# Side-chain changes in a minibinder against a clostridial thioredoxin family protein

The target was a thioredoxin family protein from Clostridia.

Target sequence: MKGENEKLNLEETMKVKVTIVTLKEPCSACLILNNLVKEIMAKLQNEFNNLDIQYLELSSLAKVHEIEGLEVEKFPAIIVNDEQVTAGELPDINYLISAIEWGSERHE

Starting binder sequence: MEISEEEFEKLFNIAKEEFGEAFEKYFTKENFRALFDYFQKSSGAENKEELKAEFIEFVREAIEFLER

Nothing was measured: all structures and effects below came from a structure prediction model.

## Helix 3 and the C-terminal segment

Variant 1 combined L35→F in binder helix 3 with F58→L in helix 4 and was predicted to be neutral. L35 had packed against target I32 and L33, whereas F35 reached target L33, L36, E89 and L90. Position 58 exchanged target L36, L90 and P91 for D92. One ring may have taken over the surface vacated by the other. The starting design remained the parent, the best design so far.

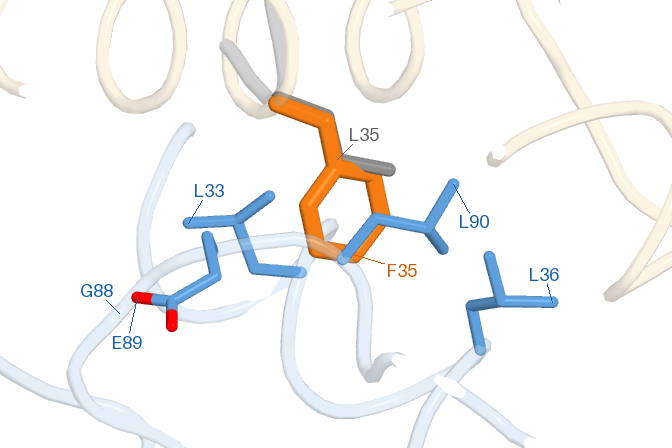
L35→F near target L33, L36, E89 and L90, with the old binder laid onto the new pose (old side chain gray, new orange, target residues blue). Each close-up shows one of several predicted models, with close polar atoms joined by dashes; some don't hold up in repeat predictions, and the text doesn't count them.

Variant 2, with N31→M in helix 3 and R68→S at the C-terminus, was inferior by the score and was dropped. M31 retained the contact with target I32. S68 kept a backbone hydrogen bond to target K43 but lost the salt bridge to target E47. That loss was a plausible cause, although the changes were not separated.

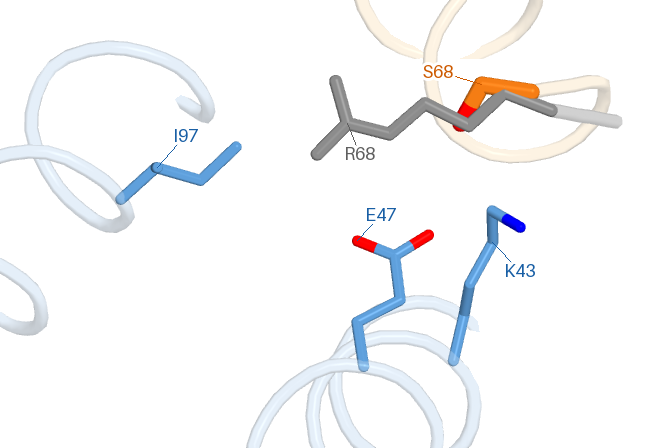
R68→S beside target K43, E47 and I97.

In variant 3, the helix 3 change Y38→S was predicted to destabilize the complex. The tyrosine had covered target A29, L33, G88 and E89 and hydrogen-bonded to the G88 backbone. The serine variant could not be placed reliably, suggesting that this parent depended on the ring. It was not kept.

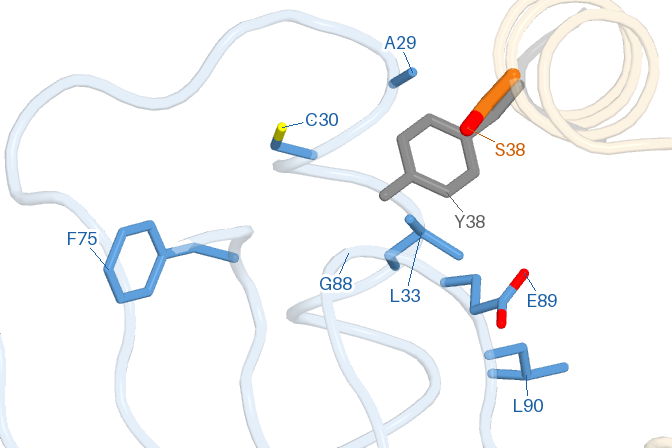
Y38→S with target A29, L33, G88 and E89.

N31→I, variant 4, was predicted to be strongly deleterious and was discarded. N31 had rested against target I32, and with isoleucine the binding geometry became uncertain. The original contact did not explain so large an effect.

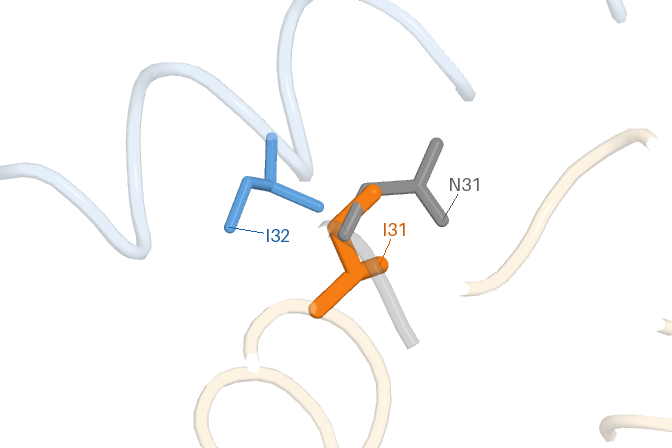
N31→I next to target I32.

## Helix 4 and neighboring positions

Variant 5 carried F65→A and was far inferior to the parent by the score. Near the end of helix 4, the phenylalanine had occupied a largely hydrophobic site formed by target I40, K43, L44, I93 and I97. No dependable arrangement was obtained with alanine, whose methyl group was presumably too small to fill the site. F65 was retained.

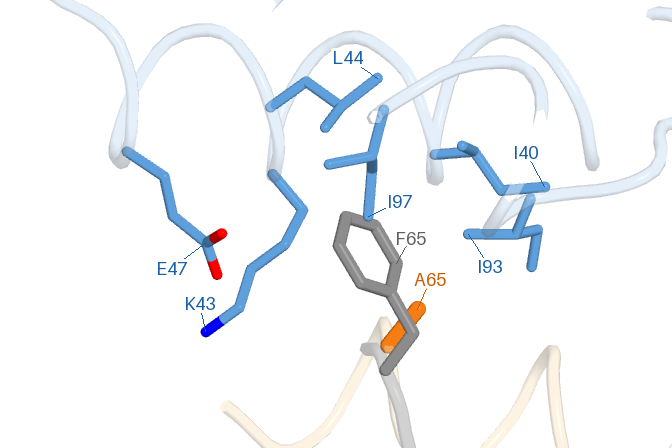
F65→A, laid onto the earlier design's pose, among target I40, K43, L44, I93 and I97.

The change in variant 6, F58→K, was predicted to stabilize the complex greatly. F58 had contacted target L36, L90 and P91, while K58 packed only against L90. Binder Y26 and F27 now reached target L36, and helix 3 gave up some contacts with target I32 and E89. A flexible, positive side chain may have suited the target's acidic E89–D92 loop, but no salt bridge appeared in this model. This variant became the parent.

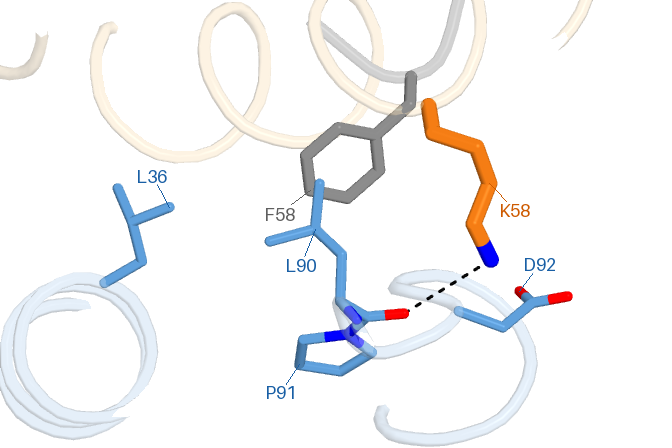
F58→K alongside target L36, L90, P91 and D92.

Variant 7 brought together Y26→F in helix 2, L35→A in helix 3, and E61→I and L66→I in helix 4. A large destabilization of the complex was predicted. F26 added target E39 to its contact with L36, I61 traded an unfavorable proximity to target D92 for packing on I93, and I66 stayed against target E39 and I40. A35 lost target L33 and only grazed A29. The penalty could not be assigned to any one change, and none was carried forward.

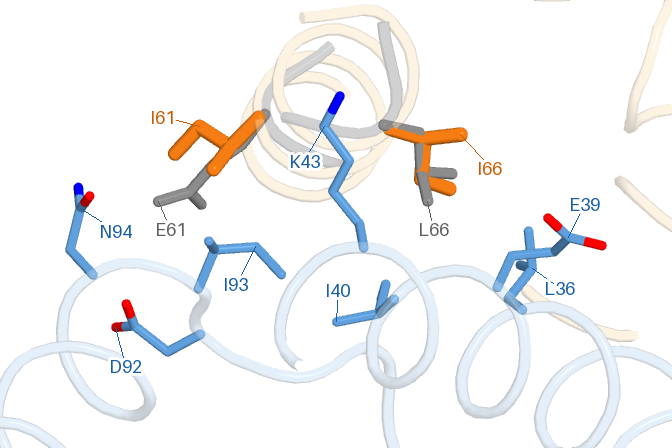
L66→I and E61→I with target E39, I40, D92 and I93.

Variant 8, E61→G, was superior by the score and replaced the parent. The glutamate had placed a negative charge near target D92, whereas glycine merely brushed target I93. Binder K58 formed a salt bridge with target E89, and binder L35 regained target I32. Relief of charge repulsion was a likely contribution, although losing the same charge had not rescued variant 7.

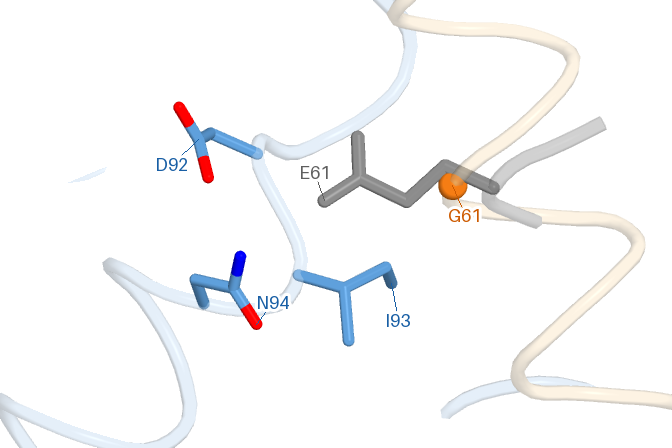
E61→G opposite target D92, I93 and N94.

## The periphery and the central face

In variant 9, E21→D was predicted to be neutral. Neither acid at this helix 2 position made a persistent contact with the target, so shortening the side chain had little to disturb. The parent was unchanged.

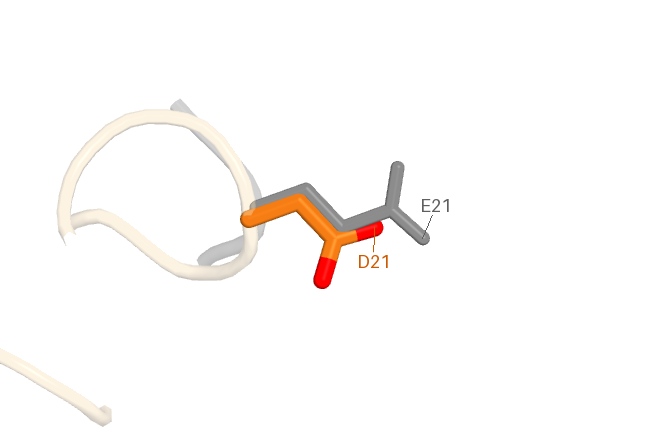
E21→D, with no target residue near enough to be drawn.

Variant 10 introduced Y38→S into the current parent, where it was predicted to be deleterious. Here Y38 had packed against target C27, A29, C30, L33 and G88, with a hydrogen bond to the target F75 backbone. Serine barely reached A29 and G88. New contacts from binder K58 and A62 to target L90 apparently did not compensate, and the tyrosine stayed.

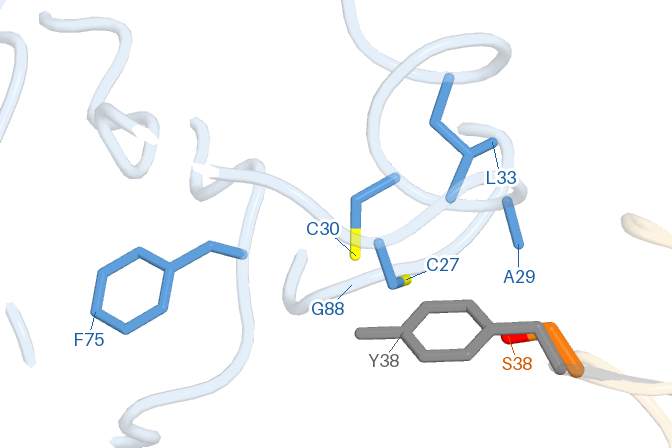
Y38→S near target C27, A29, C30, L33, F75 and G88.

A34→V in helix 3 and A62→I in helix 4 made up variant 11, which was predicted to stabilize the complex. Position 34 extended its packing from target A29 to S28 and I32 as well. A62 had scarcely reached target L90 and I93, while I62 packed against both and against target I40. Binder K58 swapped its salt bridge for a hydrogen bond to the target L90 backbone, and Y38 shifted its hydrogen bond to target G88. The larger aliphatic groups probably filled gaps, though their separate contributions were unknown. Both entered the parent.

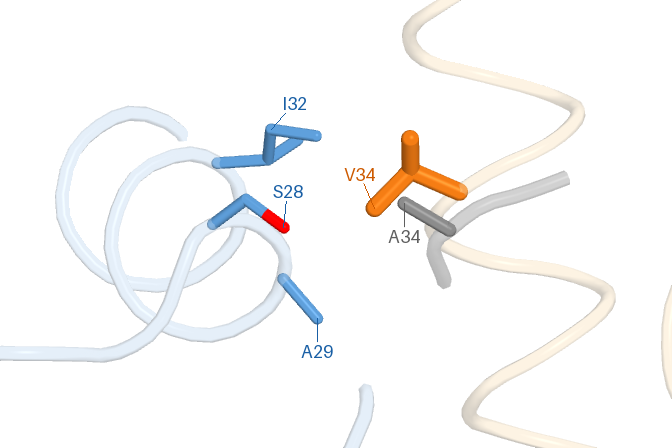
A34→V against target S28, A29 and I32.

Variant 12, F36→L, was level with the parent by the score and was not adopted. Although it lay in helix 3, position 36 had no lasting contact with the target in either form. Binder V34 lost its contact with target S28 at no evident cost.

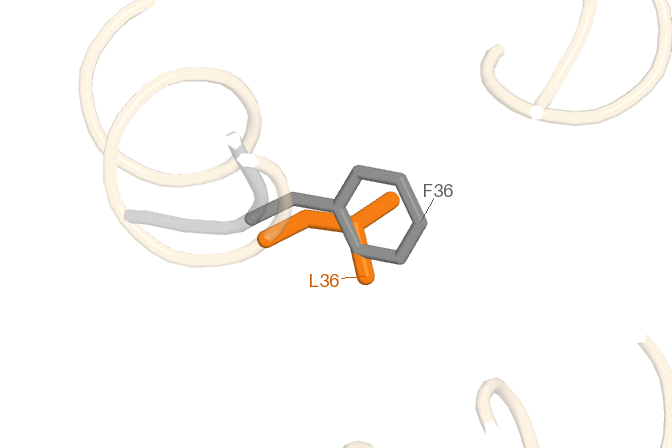
F36→L, too distant from the target for any of its residues to be drawn.

The prediction for variant 13, L35→I, was also neutral. Isoleucine preserved the contacts with target I32 and L33 and added A29 and L90. Touching more residues was therefore not enough in itself, and the parent kept leucine.

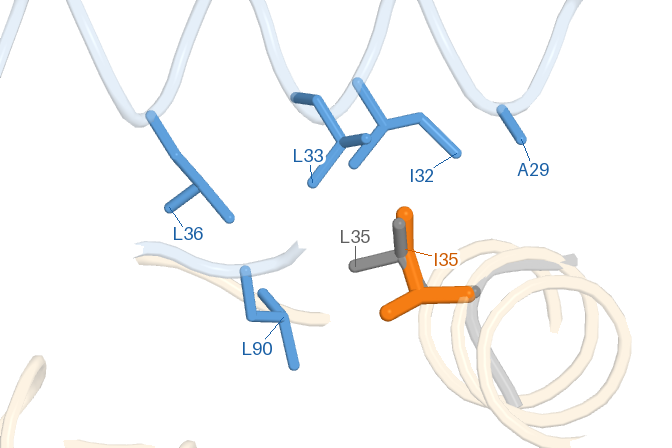
L35→I among target A29, I32, L33, L36 and L90.

## The two ends of the contact surface

Variant 14 combined Y38→M in helix 3 with F55→Y, F65→Y and L66→S in helix 4, and was predicted to be severely deleterious. M38 kept its packing but lost the hydrogen bond to target G88, and Y55 remained on target L90. Y65 gained hydrogen bonds to target E47 and the L44 backbone. Target I40, however, lost its contacts with binder positions 62, 65 and 66, and S66 only skimmed target K43. The new polar bonds may not have repaid the lost hydrophobic packing. The set was rejected.

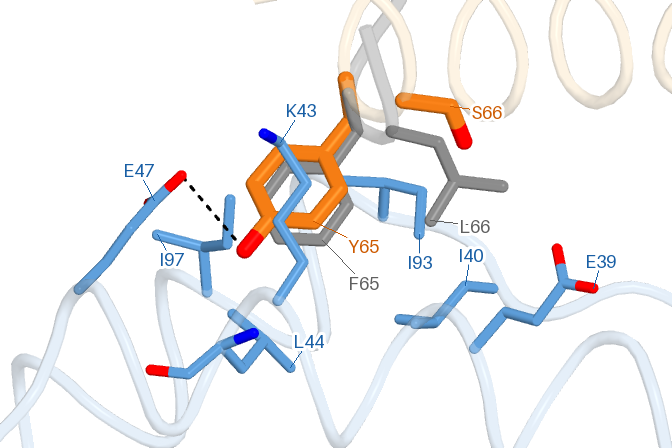
F65→Y and L66→S with target E39, I40, K43, L44 and E47.

F65→Q alone, in variant 15, was predicted to destabilize the complex markedly. F65 had packed against target I40, K43, L44, E47, I93 and I97, and the glutamine variant had no well-defined placement. A polar amide was probably a poor substitute for a ring in this site, and the change was discarded.

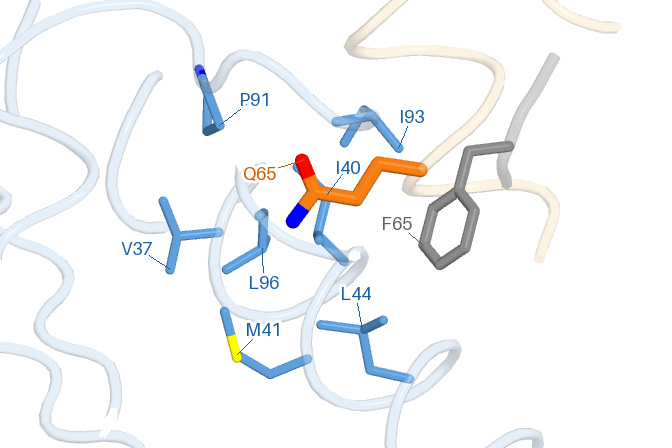
F65→Q, laid onto the earlier design's pose, near target I40, L44 and I93.

Variant 16 paired I14→K in helix 1 with N31→S in helix 3 and was neither superior nor inferior by the score. Position 14 stayed clear of the target, and S31 touched target I32 as asparagine had. Together with variants 2 and 4, this suggested a preference for a small polar residue at position 31. The parent was retained.

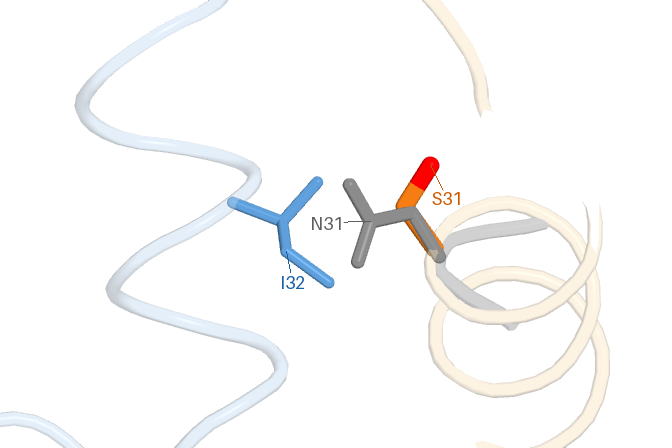
N31→S beside target I32.

Variant 17 contained L35→A, Y38→S and K41→E in helix 3 and V59→I in helix 4. The combination was predicted to be beneficial and became the parent. A35 touched target L90 in place of I32 and L33. S38 left target A29 and L33, but still hydrogen-bonded to the G88 backbone and now packed against target E89. E41 came into marginal contact with target K74, and position 59 lost its slight contact with target L90.

Elsewhere, binder F27, E30 and V34 gained target L90, I32 and L33, respectively, while binder F55 left target L90 and F65 left target I40. Y38→S had been inferior twice on its own, and L35→A had belonged to an inferior set. Smaller residues at both positions may have let helix 3 settle differently once V34 and I62 were present, but no variant isolated this effect.

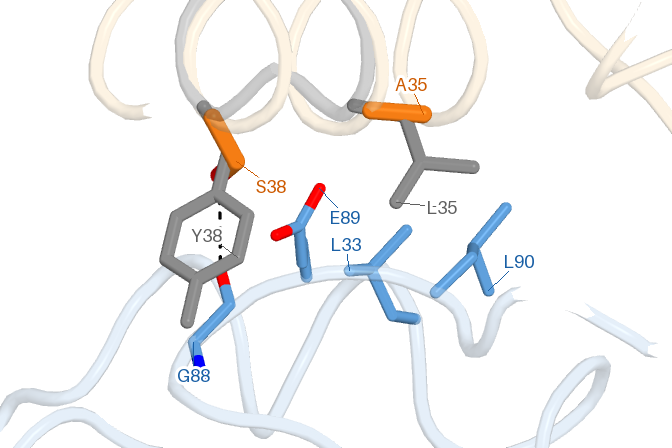
Y38→S and L35→A near target L33, G88, E89 and L90, with the old binder laid onto the new pose.

Variant 18, with V34→F and F39→Y in helix 3, F65→W in helix 4 and the terminal R68→K, was far inferior by the score. F34 left target I32 and reached C27 and C30, while position 39 remained barely in contact with target E89. W65 gained target I40 but lost E47, and K68 lacked the arginine's salt bridge to E47. Crowding by the larger rings or the lost charge pair could have been responsible. None of the changes was kept.

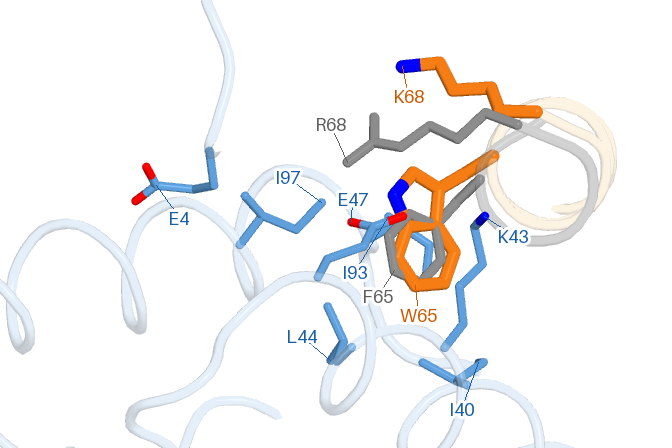
F65→W and R68→K with target I40, K43, L44, E47, I93 and I97.

## Interface requirements

Variant 17 was the best design overall. It was far superior to the starting design by the score, and its interface was predicted with confidence. It carried A34→V, L35→A, Y38→S, K41→E, F58→K, V59→I, E61→G and A62→I.

Final binder sequence: MEISEEEFEKLFNIAKEEFGEAFEKYFTKENFRVAFDSFQESSGAENKEELKAEFIEKIRGIIEFLER

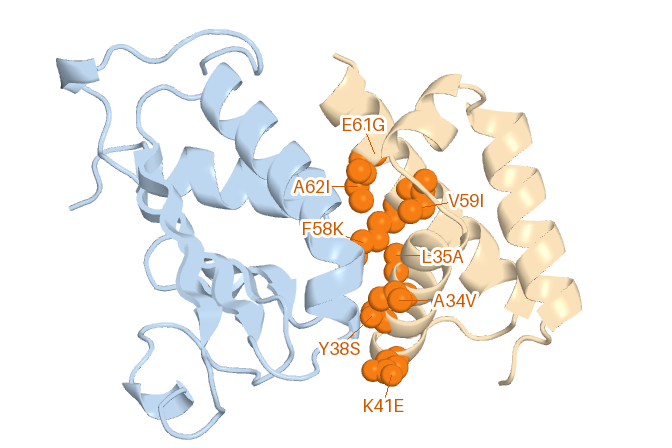
The final complex, with the target pale blue, the binder pale orange and side chains that differ from the start shown as orange spheres.

The predictions favored hydrophobic coverage of the target's helices. Binder F65, against target L44, I93 and I97, was the clearest requirement. It was flanked by aliphatic I62 and L66, both on target I40, and by R68, paired with target E47. At the other end, binder V34 covered target A29, I32 and L33, while the rings of Y26 and F27 covered target L36.

At the target's G88–D92 loop, the predictions favored polar partners around the hydrophobic L90. Binder K58 packed against L90, hydrogen-bonded to its backbone and formed a salt bridge with target E89. Binder S38 and S42 hydrogen-bonded to the target G88 backbone and E89, respectively, and A35 rested on L90.

The predictions argued against a small or polar residue at binder position 65, an acid at 61 facing target D92, and isoleucine at 31. They also disfavored removing the Y38 ring in isolation, since serine there was favored only together with other changes.